Scientist: What is the starting design, and how does it sit on the target?

Colleague: It is a nanobody against a LuxR family regulatory protein from Pseudomonas, possibly just one domain. All structures and binding changes here are computed, and none is confirmed by measurement.

Scientist: The target sequence is MLTPREFHALSLIARGCTDRDISALLCVSLSTSRKYREHLHTKLSLNKSAQLAIYYLEAFPIPDPTNKNQLTSTKLSDRELQIVQLFAQGLSDKEVARKLGISDLTVRKHRSNMQSKLATSNICGLLYEAVANGWLALPLGALAKTDNAADRATAAAVGQGQGRLLS

The starting nanobody, numbered sequentially rather than by an antibody scheme, is EVQLVESGGGTVQPGGSLRLSCEVSGTILGIEFMGWDRQAPGKQRELVATIASSGNTFYADSVKGRFAISRDKDKNTVYLEMNNLKPEDTAVYYCDVGYVSRSTGRLEQSWGQGTQVTVSS

Predicted starting complex, target first:
């Protein structure tokens, strides 16, 4: 179970806050904010920041976050949508590049363009905004070895007890 | 600008109960979390309870089972029911809110002015 402080730190990380942002918002030292991030990776057994963001968004869904009620001119291209889906699965720029048959530099440029379009500075904020705008559907079926609802429900029951793989 | 209006503090005997409330108002797009911090004299501020916008609740070990946090979404009001109060619960209790500011579009956090809770032995 998460403590209140662990939940606060995770929510800030998921929204794309840097360690400096967390330090300022929670009124803790920069070294303490770094320890929160490291601790969350360990406690949740998640190795990548993107996985922390997806875990948060699956366990604590954004209530009524709908681009249906917000008029936005921001759109992601078909390629950008492909890339953001792979980032949500925890793939690095290099892994995305290999999977799509394009260069690392091209993936990094697409990431930078998406971050600019969504006014976010890192992968966590990118994924958060992608979910909030409805471009990325959750839950993802990526964390378990098997891809069916019964196995996902079993995995969720071990954690916060929420999330089903929707196919 | 957000405003936090706290109430419900006071003095009680050990074993007694208090209910704190905090109403949040202002120009906001949404609330990410609401909660309660406390600070006893000479001690660091401690986050004792948080409720997420999802409805999930989180408690410090020192208050788990004795305190209950809840929220009225219609009024953006958070409550802390404090039961079986002990002398070590004596502190100034601060309401906190993590919210998305309408004016900046960014996640911000604010605290109230605090309300004194005294558990006299």
């Amino acid at each position: 179970m998460l403590t209140p402080r662990e939940f606060h730190a995770l929510s800030l990380i998921a929204r794309g806050c840097t360690d400096r942002d967390i330090s300022a918002l929670l009124c803790v030292s920069l070294s303490t904010s770094r320890k929160y991030r490291e601790h969350l990776h360990t406690k949740l057994s998640l190795n990548k920041s993107a996985q922390l963001a997806i875990y948060y968004l699956e366990a604590f869904p954004i209530p009524d976050p709908t681009n249906k009620n917000q008029l936005t001119s921001t759109k992601l291209s078909d390629r950008e949508l492909q890339i953001v889906q792979l980032f949500a699965q925890g793939l690095s720029d290099k892994e995305v590049a290999r999977k799509l048959g394009i260069s690392d530099l091209t993936v990094r440029k697409h990431r930078s363009n998406m971050q600019s379009k969504l006014a976010t500075s890192n992968i966590c904020g990118l994924l958060y905004e992608a979910v909030a705008n409805g471009w990325l559907a959750l839950p993802l079926g990526a964390l378990a070895k098997t891809d069916n609802a019964a196995d996902r429900a079993t995995a969720a029951a071990v954690g916060q007890g929420q999330g089903r793989l929707l196919s | 600008e957000v405003q936090l209006v706290e109430s419900g503090g006071g003095t009680v005997q050990p074993g007694g109960s208090l209910r704190l409330s905090c109403e949040v108002s202002g120009t906001i797009l949404g609330i990410e979390f609401m909660g309660w911090d406390r600070q006893a004299p000479g001690k660091q501020r401690e986050l004792v309870a948080t409720i997420a916008s999802s409805g999930n609740t989180f408690y410090a070990d020192s208050v788990k089972g004795r305190f209950a946090i809840s929220r009225d979404k219609d009024k953006n009001t958070v409550y802390l029911e404090m039961n079986n109060l002990k002398p070590e619960d004596t502190a100034v209790y601060y309401c906190d809110v993590g919210y998305v500011s309408r004016s900046t579009g960014r996640l911000e956090q604010s605290w109230g002015q605090g309300t004194q809770v005294t558990v006299s032995s």

Colleague: Nanobody residues Phe33, Leu47, Thr50, Ala52 and Phe58 cover the target's helical patch around Pro4, Phe7 and His8. The nanobody's Glu32 forms a salt bridge with target Arg15 and a hydrogen bond with Tyr56, while its Leu107 rests against target Leu12 and Arg15. Throughout, replacements are in the nanobody, and the residues they touch are the target's.

Scientist: Ser54 and Asn56, in CDR2, both lie against Phe60. What does S54D+N56S do?

Colleague: Predicted binding is greatly reduced, and no reliable pose emerges. Aspartate may be costly to bury beside an aromatic ring, and serine offers less surface than asparagine.

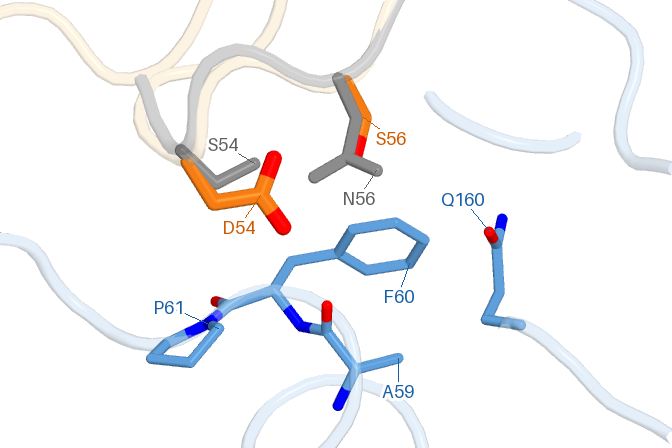
S54D+N56S is overlaid on the earlier pose near target Phe60, with old side chains gray, new ones orange and target residues blue. These views use one predicted model apiece and draw its polar contacts as dashes; some don't hold up in repeat predictions, and the text doesn't count them.

Scientist: And F33H+F58Y? Phe33 in CDR1 touches Phe7 and His8, and Phe58 in CDR2 touches Leu2, Pro4, Phe7 and Phe60.

Colleague: This is computed to be very unfavorable, again without a dependable pose. Both rings become more polar, which may suit this largely hydrophobic patch poorly.

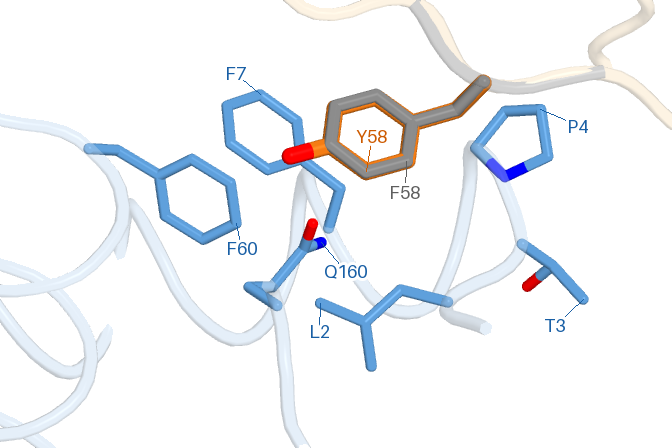
F58Y is overlaid on the earlier pose beside target Leu2, Pro4, Phe7 and Phe60.

Scientist: F33W+V100T changes the same Phe33, along with CDR3's Val100, which grazes Arg15. How does it fare?

Colleague: Predicted binding is greatly improved, and this becomes the working design. Trp33 keeps Phe7 and His8, reaches Ser11, Leu12 and Leu25, and hydrogen-bonds to His8. Thr100 makes no steady contact, while Glu32 now packs against Arg15 and Gln109 against Leu25. The broader indole ring is the likely contributor, though the pairing leaves that unproven.

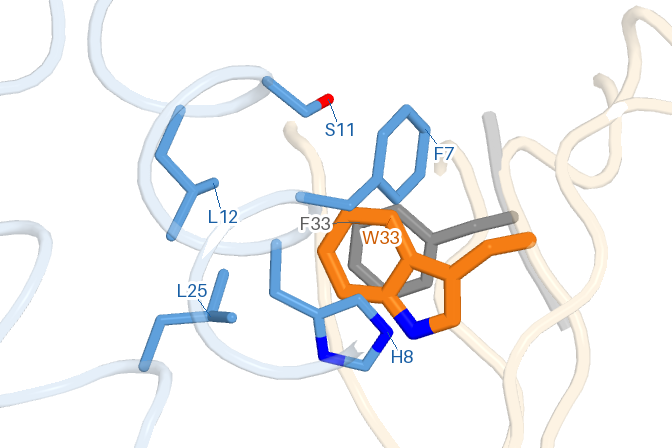
F33W is shown with target Phe7, His8, Ser11, Leu12 and Leu25.

Scientist: What about S53T+F58W, in CDR2? Ser53 meets Pro63, and Phe58 sits in its patch around Phe7.

Colleague: That is expected to hurt binding. The nanobody adopts a different pose, with Thr53 lacking steady contact and Trp58 against Asp21 and Leu25, hydrogen-bonding to the aspartate. Tryptophan may be too bulky for the original site.

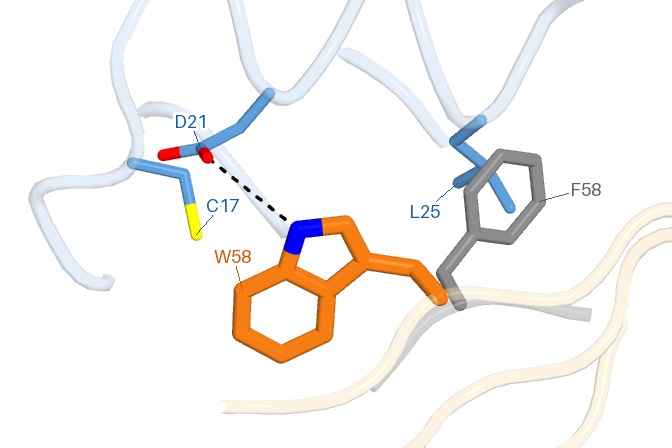
F58W is shown near target Cys17, Asp21 and Leu25, with the old binder overlaid on the variant's pose.

Scientist: F58I+L107F changes Phe58 and CDR3's Leu107, which now touches Leu12, Arg15 and Leu25. What happens?

Colleague: Predicted binding is reduced, and the pose shifts. Ile58 trades Leu2 for Thr3, Thr50 loses Pro4, and Phe107, Trp33 and Gln109 all lose Leu25. Shape seems to matter here, beyond being hydrophobic.

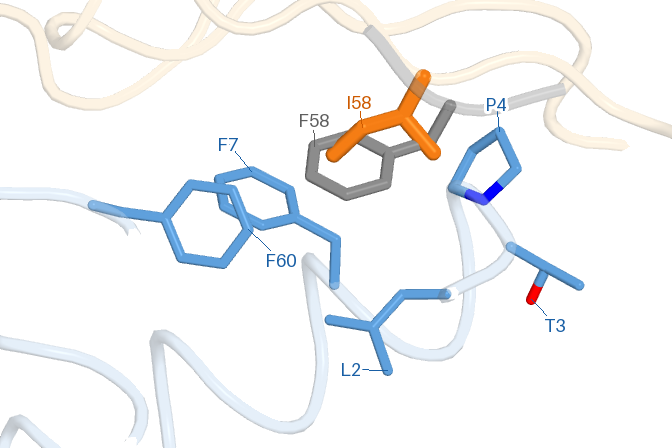
F58I is shown with target Leu2, Thr3, Pro4, Phe7 and Phe60.

Scientist: In CDR3, Asp96 only brushes His8, and Glu108 only brushes Leu25. What about D96Q+E108N?

Colleague: Predicted binding is essentially unchanged, so the working design stays. Both new residues remain marginal, although Trp33 loses Leu25 and Thr50 loses Phe7. The two negative charges appear to contribute little.

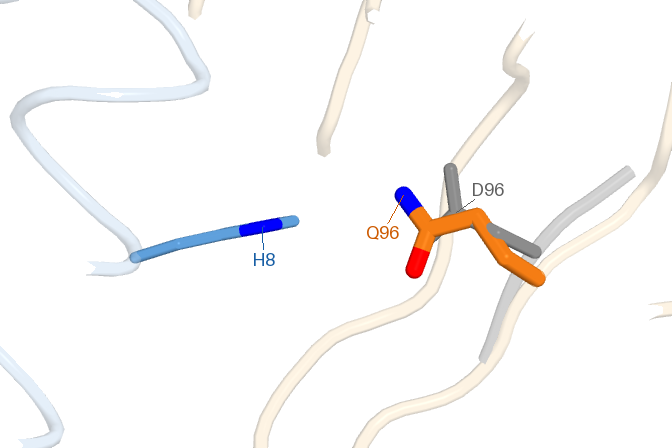
D96Q is shown beside target His8.

Scientist: Back in CDR2, Ala52 lies against Phe7 and Asn56 against Phe60. How does A52F+N56H do?

Colleague: It is predicted to diminish binding sharply, and no trustworthy pose is found. A phenyl ring may not fit where a methyl group already meets the target, but histidine could share the blame.

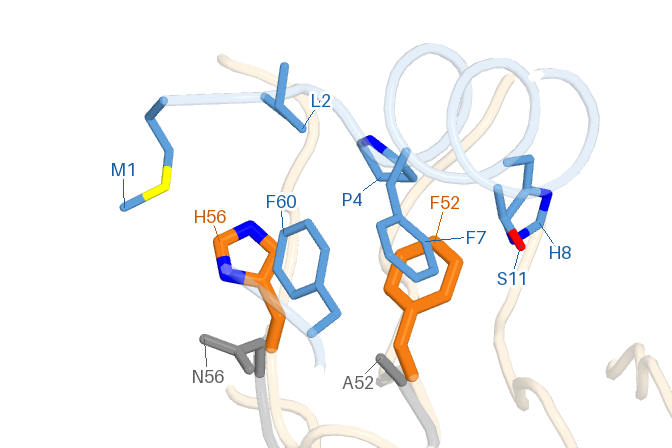
A52F+N56H is overlaid on the earlier pose near target Phe7 and Phe60.

Scientist: N56Y+Y59L also replaces Asn56, together with Tyr59, which skims Thr3 and Pro4. What is the result?

Colleague: The pair is computed to be unfavorable. Tyr56 still meets Phe60, and Leu59 just reaches Pro4, so the contacts offer no clear explanation.

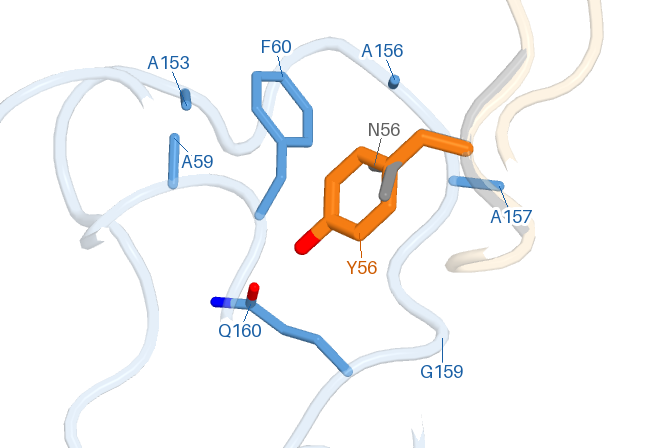
N56Y is shown near target Ala59 and Phe60, with the old binder overlaid on the variant's pose.

Scientist: And F58W+Y59G, replacing both the ring against Phe7 and its lightly touching neighbor?

Colleague: Predicted binding is much reduced. The pose changes, Gly59 has no steady contact, and Trp58 lies against Cys17, Asp21 and Leu25, again hydrogen-bonding to Asp21. Both Trp58 variants relocate, which supports the idea that this site cannot take the larger ring.

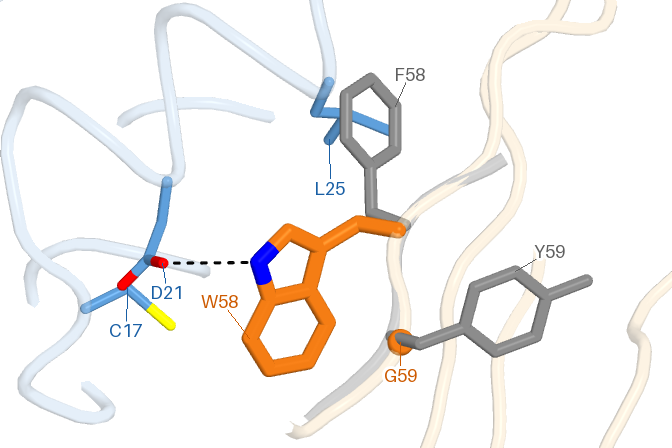
F58W+Y59G is shown near target Cys17, Asp21 and Leu25, with the old binder overlaid on the variant's pose.

Scientist: Trp33 spans Phe7, His8, Ser11, Leu12 and Leu25, while Ser54 touches Phe60. What does W33L+S54V give?

Colleague: It is expected to hurt binding badly, with no convincing pose. Leucine has neither the indole's reach nor its hydrogen-bond donor, and branched valine may crowd the CDR2 loop.

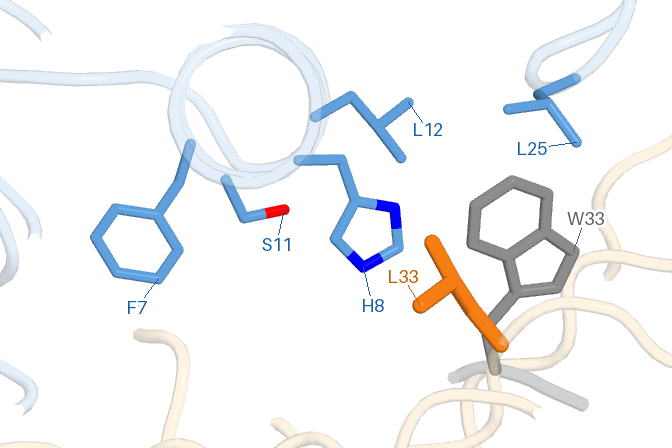
W33L is shown with target Phe7, His8, Ser11, Leu12 and Leu25.

Scientist: What about W33N+S53W, changing that same tryptophan and the serine against Pro63?

Colleague: This is computed to be strongly unfavorable, and the pose is uncertain. Asparagine can donate a hydrogen bond but probably covers too little surface, while Trp53 may lack room.

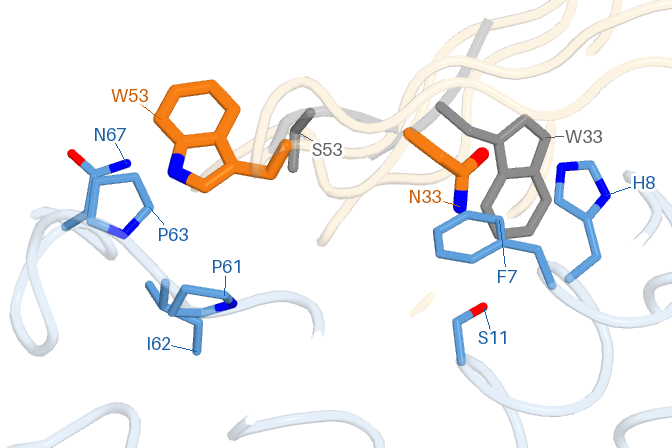
W33N+S53W is shown near target Phe7, His8, Ser11 and Pro63.

Scientist: Gly30 in CDR1 has no steady contact, and Gln109 in CDR3 rests on Leu25. How does G30R+Q109R fare?

Colleague: It is predicted to boost binding and becomes the working design. Arg109 packs against Leu25 and hydrogen-bonds to its backbone. Glu32 gains a hydrogen bond to Tyr128 but packs less against Arg15, Leu29 reaches Gln70 and Leu71, and Trp33 loses Leu25. Arg30 lies near the target's Arg15, and Arg109 near its Arg5, so the new contacts apparently outweigh any repulsion.

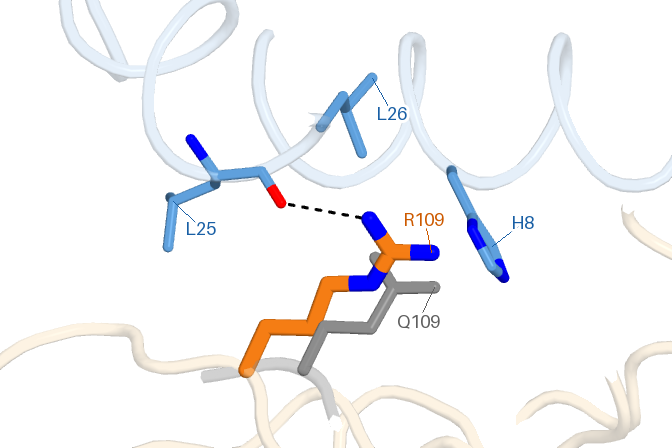
Q109R is shown with target His8, Leu25 and Leu26.

Scientist: Thr50 in CDR2 touches Pro4, Phe7 and His8, hydrogen-bonding to the histidine. What happens with T50I+S54E, which also replaces the serine against Phe60?

Colleague: Predicted binding is greatly reduced, and no pose is credible. Isoleucine lacks the hydroxyl for that bond, and glutamate would bring charge beside Phe60. Either could be responsible.

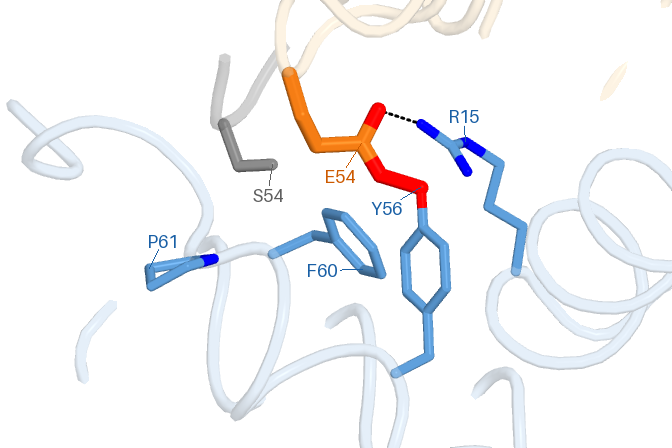
S54E is shown with target Arg15, Tyr56, Phe60 and Pro61.

Scientist: And T100S+R106N, in CDR3? By now Thr100 hydrogen-bonds to Arg15, which Arg106 just grazes.

Colleague: Predicted binding is about the same, so it is not carried forward. Ser100 keeps the bond, Asn106 has no steady contact, and Glu32 packs against Arg15 again. A hydroxyl seems sufficient for position 100's contact.

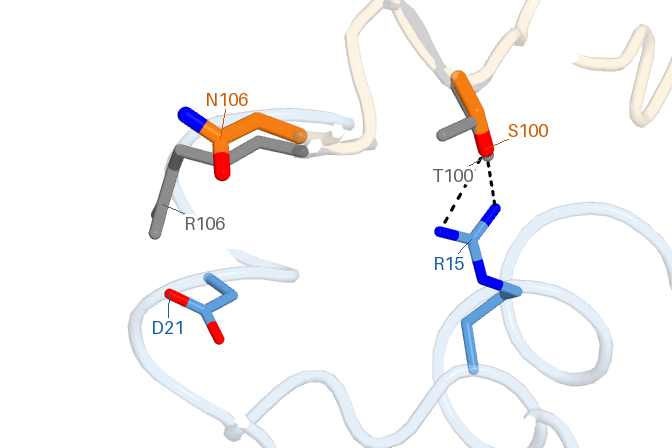
T100S+R106N is shown near target Arg15 and Asp21.

Scientist: What does T50G+R109G do, given that Thr50 bonds to His8 and Arg109 to the Leu25 backbone?

Colleague: It is expected to hurt binding severely, and no dependable pose remains. Glycine has no side chain, so packing and hydrogen bonds are presumably lost at both sites.

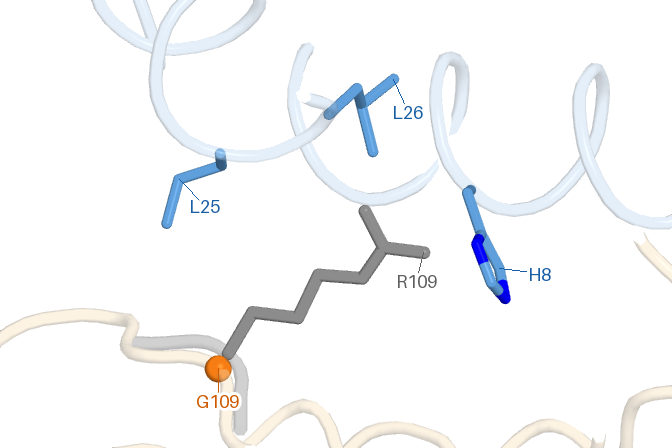
R109G is overlaid on the earlier pose near target His8, Leu25 and Leu26.

Scientist: In CDR3, Gly98 makes no steady contact, and Gly105 brushes Arg15 and Leu71. What about G98L+G105L?

Colleague: Predicted binding is improved, making this the working design. Leu98 packs against Leu12, which Leu107 gives up, while Leu105 only skims Leu71. Glu32 regains its packing against Arg15, and Leu29 loses Gln70 and Leu71. Leu98 may fill a hydrophobic gap, though its effect is not isolated.

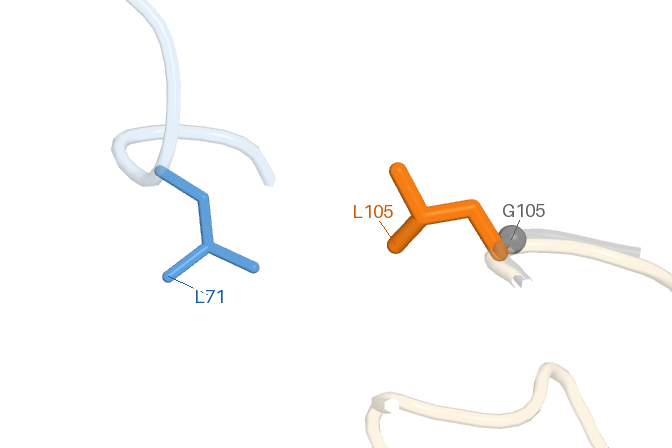
G105L is shown beside target Leu71.

Scientist: Arg30 rests on Tyr128 near Arg15. Glu32 packs against both, forms the Arg15 salt bridge and hydrogen-bonds to Tyr56 and Tyr128. How does R30E+E32I do?

Colleague: It is predicted to diminish binding greatly. The pose shifts, Glu30 hardly reaches Pro63, and Ile32 keeps only packing against Arg15. Ser53 loses Pro63, and Thr100 loses its hydrogen bond. A carboxylate at position 30 apparently cannot stand in for Glu32's polar network.

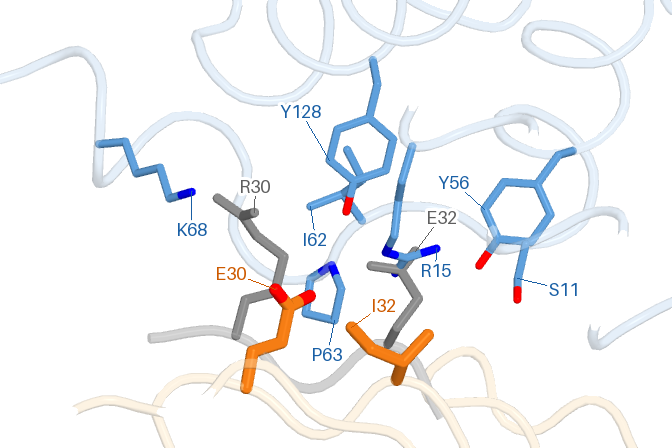
R30E+E32I is shown near target Arg15, Tyr56, Pro63 and Tyr128.

Scientist: Which design is best overall?

Colleague: The one carrying G30R+F33W+G98L+V100T+G105L+Q109R. Its predicted binding is greatly improved over the start, and its interface is modelled with confidence. The sequence is EVQLVESGGGTVQPGGSLRLSCEVSGTILRIEWMGWDRQAPGKQRELVATIASSGNTFYADSVKGRFAISRDKDKNTVYLEMNNLKPEDTAVYYCDVLYTSRSTLRLERSWGQGTQVTVSS

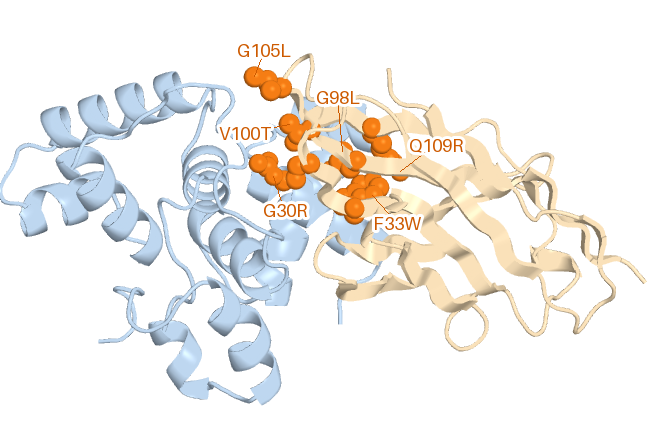
The final complex shows the target in pale blue, the binder in pale orange and side chains that differ from the start as orange spheres.

Scientist: So what does this target want from a binder?

Colleague: The predictions favor close packing over the target's Pro4, Phe7, His8 and Phe60. On the nanobody, that means phenylalanine at 58, leucine at 47, threonine at 50 bonding to His8, and a broad tryptophan at 33, which finally hydrogen-bonds to Ser11. They favor small side chains at 52 to 54, with asparagine retained at 56.

Around that core, they favor glutamate at 32 for the target's Arg15, Tyr56 and Tyr128, and a hydroxyl at 100 for Arg15. Leucine at 98 suits Leu12, while arginines at 30 and 109 reach Tyr128 and Leu25. Positions 96, 106 and 108 look tolerant.

The predictions argue against shrinking position 33, replacing Phe58, putting acids at 54, adding bulk at 52 or 53, and removing the hydrogen-bonding groups at 32, 50 or 109. Since every variant pairs two replacements, these individual preferences remain inferences.